# Mutating a nanobody against a Mesobacillus lipoprotein

The starting design is a nanobody (VHH) that reaches its target, the small peptidoglycan-associated lipoprotein from Mesobacillus, with all three of its binding loops, CDR1, CDR2 and CDR3. All structures and outcomes here are computed, and none has been measured.

Target sequence: MELNEDIKQIVFFSDDENYKQEASYYDAIIELKKEYPAEFENIVVISAANANKYYDLFKVNKFPAILIVHQEQVLANVNGIVSKDQIIEPLSAVLNND

Starting nanobody: QVQLVESGGGLVQAGGSLRLACIASGRTSDVYVYAWFRQAPGKEREFVAAINTLIDRTYYGESVKGRFTISRDNAKNTVYLQMNRLKPEDTAVYFCAAAQHFSDDLTDPSNYDFWGQGTQVTVSS

Folding the sequences together gives this model.
Amino acid sequence: MELNEDIKQIVFFSDDENYKQEASYYDAIIELKKEYPAEFENIVVISAANANKYYDLFKVNKFPAILIVHQEQVLANVNGIVSKDQIIEPLSAVLNND
Amino acid sequence: QVQLVESGGGLVQAGGSLRLACIASGRTSDVYVYAWFRQAPGKEREFVAAINTLIDRTYYGESVKGRFTISRDNAKNTVYLQMNRLKPEDTAVYFCAAAQHFSDDLTDPSNYDFWGQGTQVTVSS
């Protein structure tokens, strides 16, 4: 997996066996992409089945999860079954700090 | 609002391969799922494969898993179905479908908003 260190990178850990529980994340991504198209055009999607390979870097063990990463630092982490607004608010706060 | 046109069907011998294409036009930015269904004469429409346009996640019917691959070329608004190791049982009209929302059951035809005209695939023994 290769991350673009020049931007705040969106990383989404998706569980394809339980896609029904990811609707709030899909809705959040759709809305955020309207305001932050460059960041979301480069979204990196990782299967939950492969997530343990990335645990040392990202510390993610609860799915689904969406992160913002810049220069190997996790700037935001939203995980578990949450509402659309519980995803948008913290991600927007990080993306607006440029 | 969304128009879907299938192509690539034809006659092929068992064990062969065929690649279907579905060209989408209209409000394609609002499409979140593309799928392939098939219908043999006298049978109900059967789910074949689907792709989530947001994250490009793919889903397959049990009878085609490992033999068929759904993929998408976003620049061309085209969805493909690569069909390998074809069997006479794969003979059907193949339909492209699109949905402007996510649903609980990708295998249910009623969850799809737009449909193509279908393309015939015939696999001879």

Residues are numbered sequentially along each chain, not by an antibody scheme.

In CDR1, Tyr32 rests on the target's helical Ile30. In CDR2, Leu54 lies against target Tyr26 and Ile30, while Ile55 bridges Tyr26 and the target's strand residues Phe12 and Val45. The same loop puts Arg57 against target Asp16 and Tyr59 against target Tyr19. From CDR3, Phe102 meets target Tyr26, Asp104 meets target Tyr19 and Lys20, and Leu106 meets target Tyr19.

Each variant is built on and compared with the reference, the best design so far. Its mutations carry forward only if it becomes the new reference.

## Tyrosine in place of Arg57, lysine in place of Asp104

Arg57 forms a salt bridge with target Asp16, while Asp104 leans on target Lys20 and makes backbone hydrogen bonds with it and Tyr19. The variant is a poorer predicted binder, with no reliable placement on the target. Losing the salt bridge or putting a positive charge beside Lys20 could be responsible.

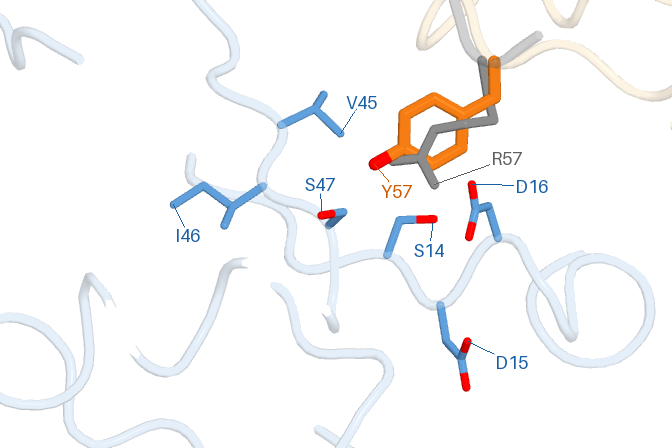
Tyrosine in place of Arg57 near target Ser14, Asp16 and Val45, with the old side chain gray, the new one orange and the target blue. Throughout, dashed lines are the polar contacts of just the one model drawn; the text goes by what most predictions agree on, which may be fewer bonds.

## Valine in place of Leu106

Leu106 packs against the ring of target Tyr19. With valine, the prediction is essentially unchanged. The shorter side chain still reaches the ring, so leucine's extra length seems dispensable.

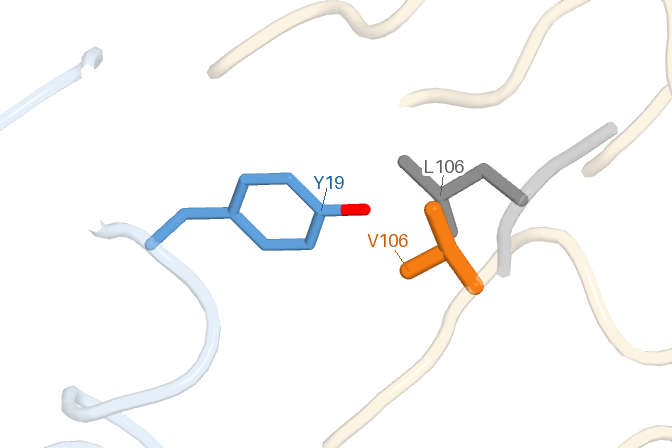
Valine in place of Leu106, beside target Tyr19.

## Arginine in place of Tyr32, glycine in place of Ser103

Tyr32 covers target Ile30, and Ser103 only grazes target Tyr19. The pair scores about level with the reference. Arg32 keeps the Ile30 contact, probably through its hydrocarbon stem, and Gly103 brushes target Lys20 and Ala23.

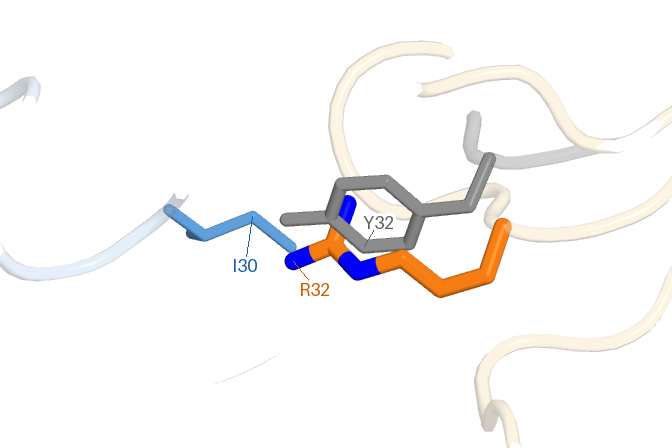
Arginine in place of Tyr32, beside target Ile30.

## Arginine in place of Leu54

Leu54 sits against target Tyr26 and Ile30. This mutation is strongly disfavored by the calculation, which no longer settles on a binding pose. A long, charged side chain likely suits this hydrophobic patch badly, since burying a charge means stripping away its water.

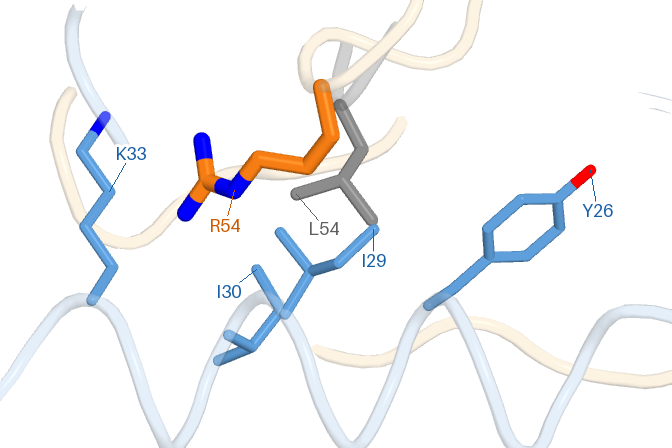
Arginine in place of Leu54, among target Tyr26, Ile29, Ile30 and Lys33.

## Phenylalanine in place of Leu54, tyrosine in place of Leu106

Aromatic rings replace the leucine on target Tyr26 and Ile30 and the leucine on target Tyr19. The predicted effect is negative, and the pose becomes uncertain. Either ring may be too bulky for its site, but the paired change cannot show which.

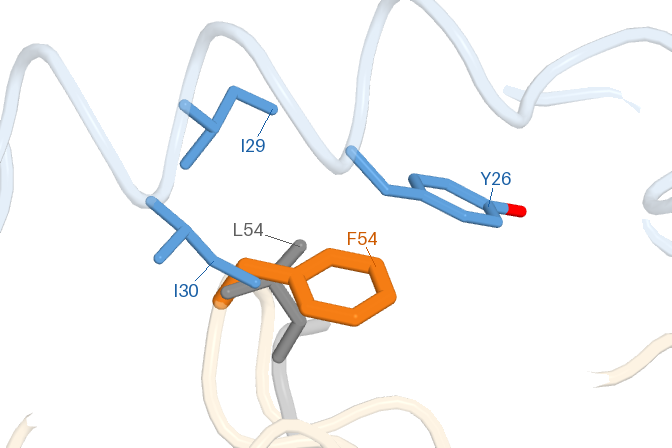
Phenylalanine in place of Leu54, near target Tyr26, Ile29 and Ile30.

## Glycine in place of Asp56, isoleucine in place of Leu106

Asp56 has no lasting contact with the target, whereas Leu106 lies on target Tyr19. The modelled interaction stays about the same. Gly56 also makes no steady contact and Ile106 only skims Tyr19, so looser packing there appears tolerable in this setting.

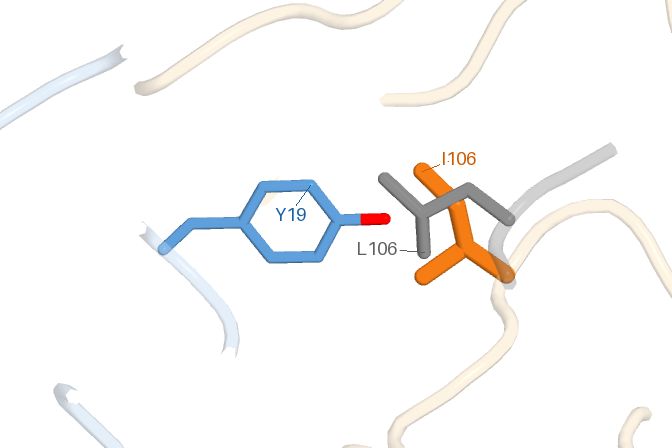
Isoleucine in place of Leu106, beside target Tyr19.

## Threonine in place of Asp105

Asp105, in CDR3, makes only glancing contact with target Tyr19. The variant scores below the reference and lacks a dependable pose. So light a contact does not explain the loss; the aspartate may help hold the loop in shape.

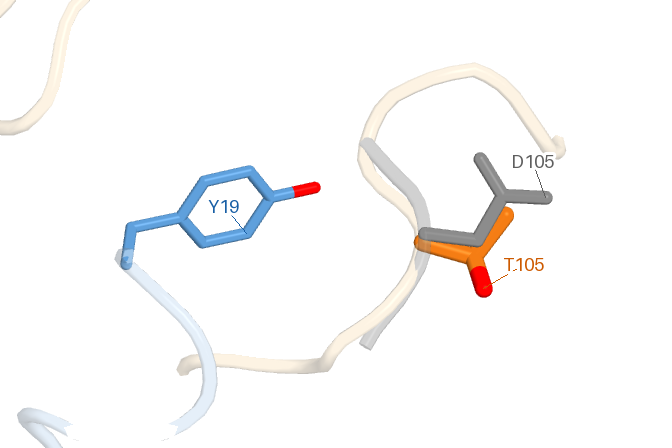
Threonine in place of Asp105 near target Tyr19, with the variant laid onto the reference's pose.

## Proline in place of Arg57, glutamate in place of Asp104

Arg57 pairs with target Asp16, and Asp104 lies against target Tyr19 and Lys20. The modelled interaction gets weaker, with no trustworthy pose. Proline removes the charge and constrains the backbone, while glutamate keeps its charge but extends it. Either could disturb the fit.

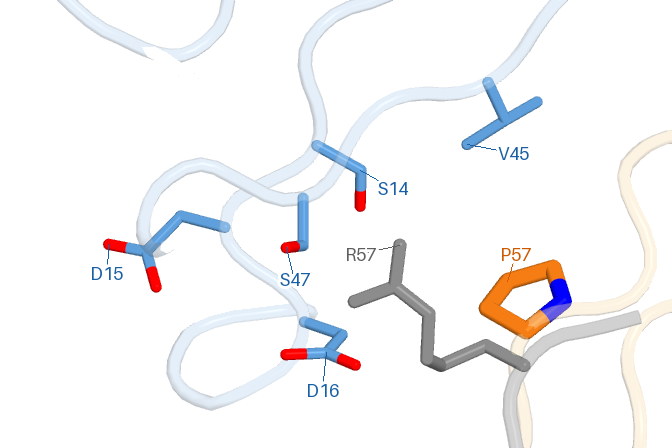
Proline in place of Arg57, near target Ser14, Asp16 and Val45.

## Isoleucine in place of Arg57

Here the arginine that pairs with target Asp16 changes alone. The predicted effect is neutral. Ile57 packs against target Asp16 and Val45, so the salt bridge looks replaceable, and its loss alone probably does not explain the earlier results with tyrosine and proline.

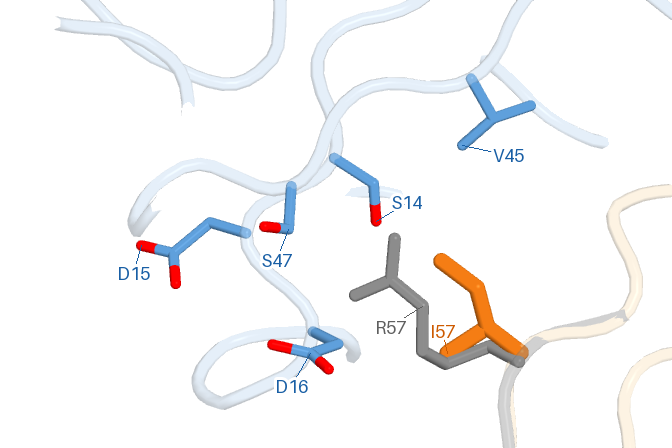
Isoleucine in place of Arg57, near target Ser14, Asp16 and Val45.

## Asparagine in place of Arg57

A short, neutral amide replaces the arginine bridging to target Asp16. This variant is a better predicted binder and becomes the reference. Asn57 still packs on Asp16 and adds a hydrogen bond to target Ser14. A compact polar group seems to suit this junction of strand and loop better than a long charged one.

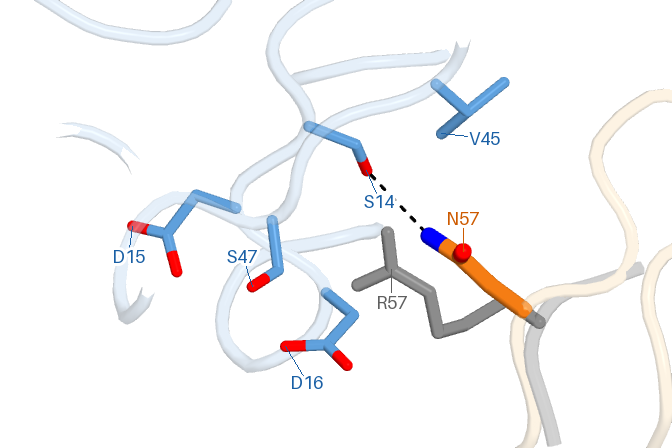
Asparagine in place of Arg57, near target Ser14, Asp16 and Val45.

## Arginine in place of Leu106, valine in place of Thr107

In the new reference, Leu106 both packs on target Tyr19 and shares a backbone hydrogen bond with it, while Thr107 just brushes that residue. The calculation disfavors the pair. Arg106 keeps both interactions, Val107 loses steady contact, and the nanobody's Lys65 gains a salt bridge to target Glu17. These contacts offer no clear explanation, and a new salt bridge evidently does not guarantee a predicted gain.

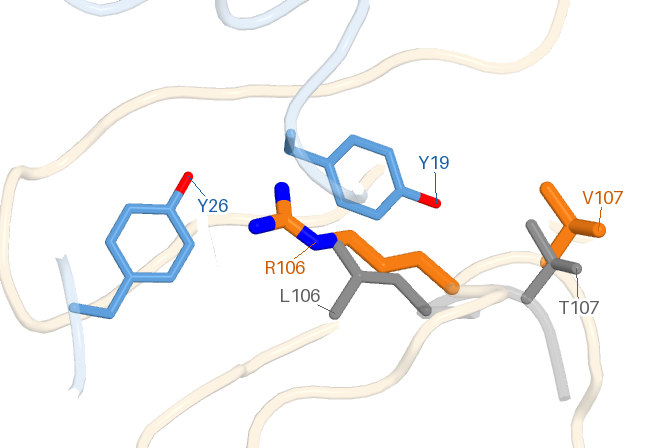
Arginine in place of Leu106 and valine in place of Thr107, with target Tyr19 and Tyr26.

## Glycine in place of Asp56, valine in place of Phe102

Asp56 still has no steady partner, and Phe102 now spans target Tyr26 and Ile30. The modelled interaction gets stronger, so both mutations enter the reference. Val102 touches Tyr26 but not Ile30, and Gly56 makes no lasting contact. A smaller side chain may seat CDR3 better, or glycine may ease the CDR2 turn; neither mutation is tested alone.

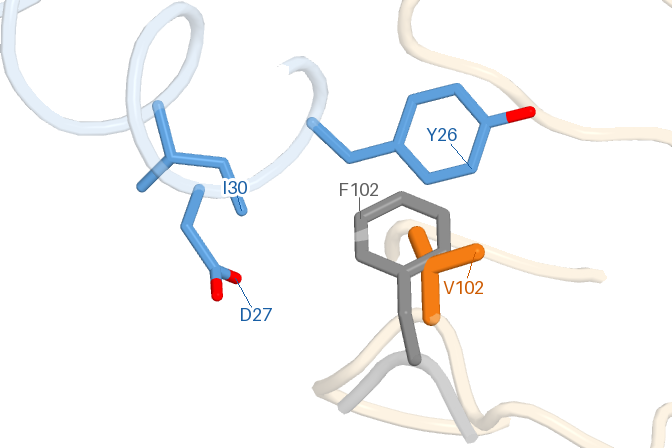
Valine in place of Phe102, near target Tyr26, Asp27 and Ile30.

## Serine in place of Asp104

By this point, Asp104 only grazes target Tyr19 and Lys20. The variant scores on a par with the reference. Ser104 touches the same residues just as lightly, suggesting that the negative charge contributes little here.

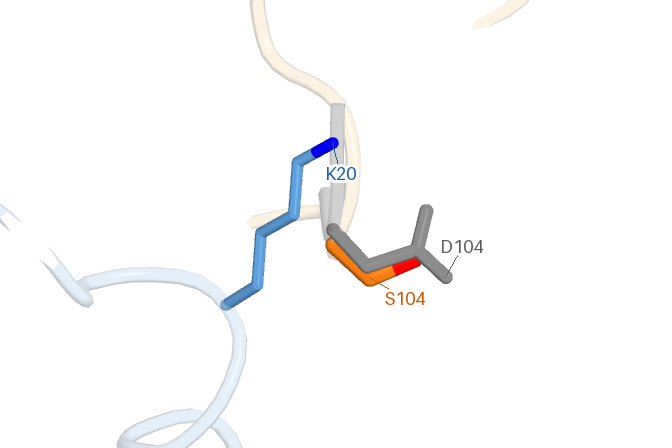
Serine in place of Asp104, beside target Lys20.

## Arginine in place of His101

His101, in CDR3, has no persistent contact with the target. The mutation makes no appreciable predicted difference. Despite its greater reach, Arg101 finds no steady partner either, and histidine stays in the reference.

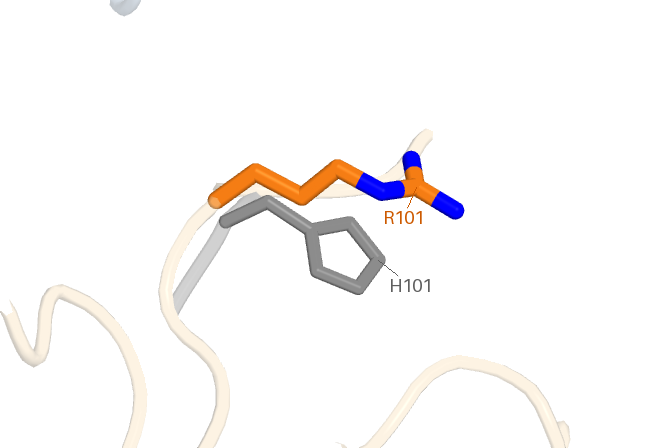
Arginine in place of His101, with no target residue close enough to be drawn.

## Lysine in place of Tyr32, isoleucine in place of Leu106

Tyr32 rests on target Ile30, and Leu106 holds target Tyr19 through packing and a backbone hydrogen bond. The variant is a much poorer predicted binder, and its placement is unreliable. Isoleucine was tolerated earlier, which casts suspicion on lysine. However, so was a positively charged arginine at 32, and the reference has since changed, so the cause remains open.

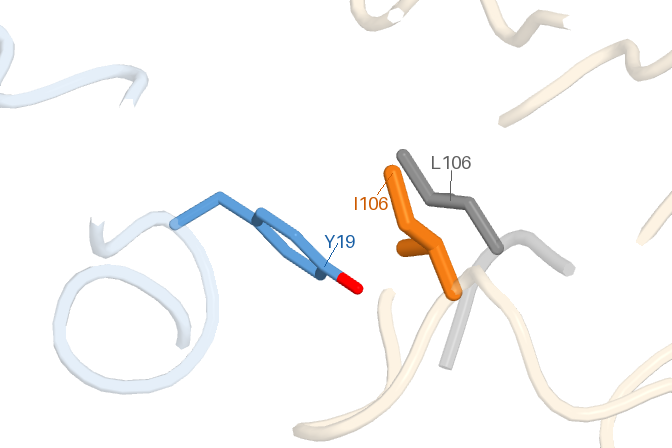
Isoleucine in place of Leu106, near target Tyr19.

## Histidine in place of Tyr32

A smaller ring replaces the tyrosine on target Ile30. The prediction holds roughly steady. His32 preserves that packing, apparently well enough to stand in for tyrosine, and the nanobody's Asp104 settles against target Lys20.

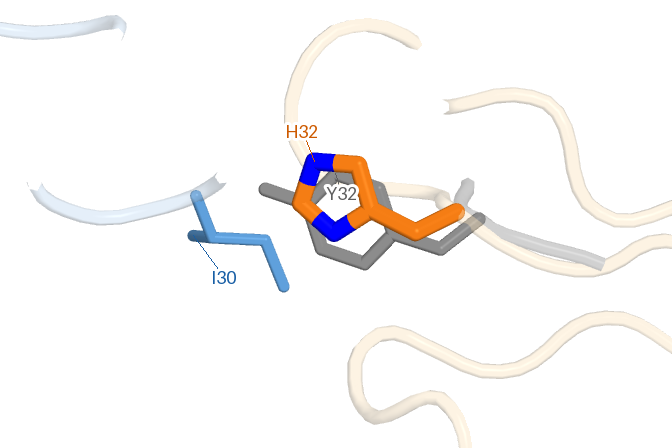
Histidine in place of Tyr32, beside target Ile30.

## Threonine in place of Tyr32, phenylalanine in place of Thr107

Tyr32 packs on target Ile30, while Thr107 now has no regular target contact. The pair scores far below the reference. Thr32 scarcely reaches Ile30, and Phe107 gains no partner. Lost packing might matter, but so might a bulky ring distorting CDR3.

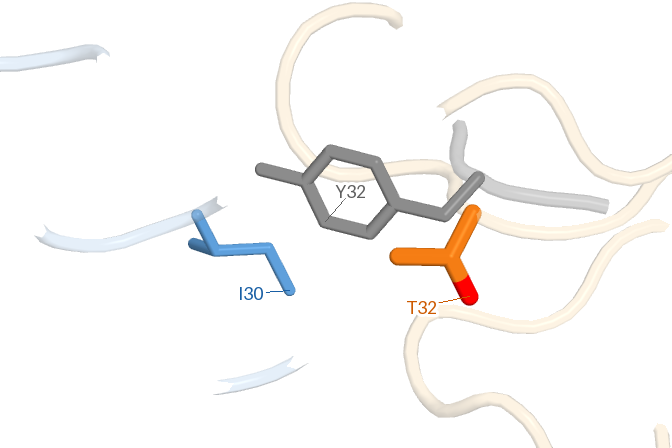
Threonine in place of Tyr32, beside target Ile30.

## Serine in place of Tyr32, arginine in place of His101

Tyr32 lies on target Ile30, and His101 has no steady partner. The calculation favors this pair, which becomes the reference. Ser32 only skims Ile30, but Arg101 forms a salt bridge with target Asp27, and the nanobody's Asp104 packs on target Lys20.

Arginine alone found no partner, so removing the tyrosine ring may give it room to reach Asp27, although serine is never tested alone. The result also suggests that lost Ile30 packing does not fully explain the preceding variant.

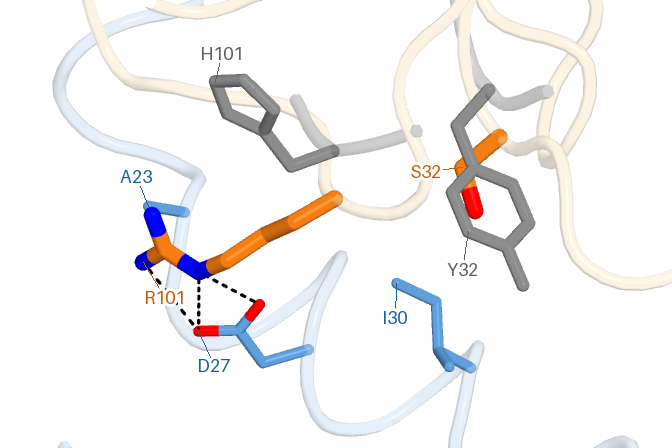
Serine in place of Tyr32 and arginine in place of His101, with target Ala23, Asp27 and Ile30.

## The final design and what the target wants

The best design overall carries Ser32, Gly56, Asn57, Arg101 and Val102. It is a far better predicted binder than the start, with a confidently modelled interface.

Final nanobody: QVQLVESGGGLVQAGGSLRLACIASGRTSDVSVYAWFRQAPGKEREFVAAINTLIGNTYYGESVKGRFTISRDNAKNTVYLQMNRLKPEDTAVYFCAAAQRVSDDLTDPSNYDFWGQGTQVTVSS

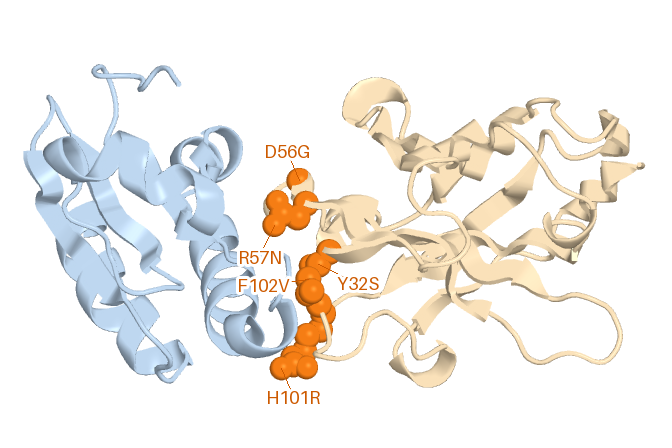
The whole final complex, with the target pale blue, the nanobody pale orange and side chains that differ from the start as orange spheres.

The predictions favor a hydrophobic center of moderately sized side chains. Leu54 covers target Tyr26, Ile29 and Ile30, and Val102 joins it on Tyr26. Ile55 meets target Phe12, Tyr26 and Val45, while Tyr59 meets target Asp16 and Tyr19, though neither position is varied. Leu106 supplies packing and a backbone hydrogen bond at target Tyr19, and valine is tolerated there in the starting design.

Around that center, the predictions favor well-placed polar groups: asparagine at 57 for target Ser14, and arginine at 101 for target Asp27, paired with a small serine at 32. Asp104 rests on target Lys20, but its charge appears optional.

The clearest changes to avoid are arginine at 54 and threonine at 105, each disfavored on its own. Aromatic rings at 54, 57, 106 or 107, proline at 57, lysine or threonine at 32, lysine or glutamate at 104, and arginine at 106 with valine at 107 call for more tentative caution, because they appear only in disfavored pairs.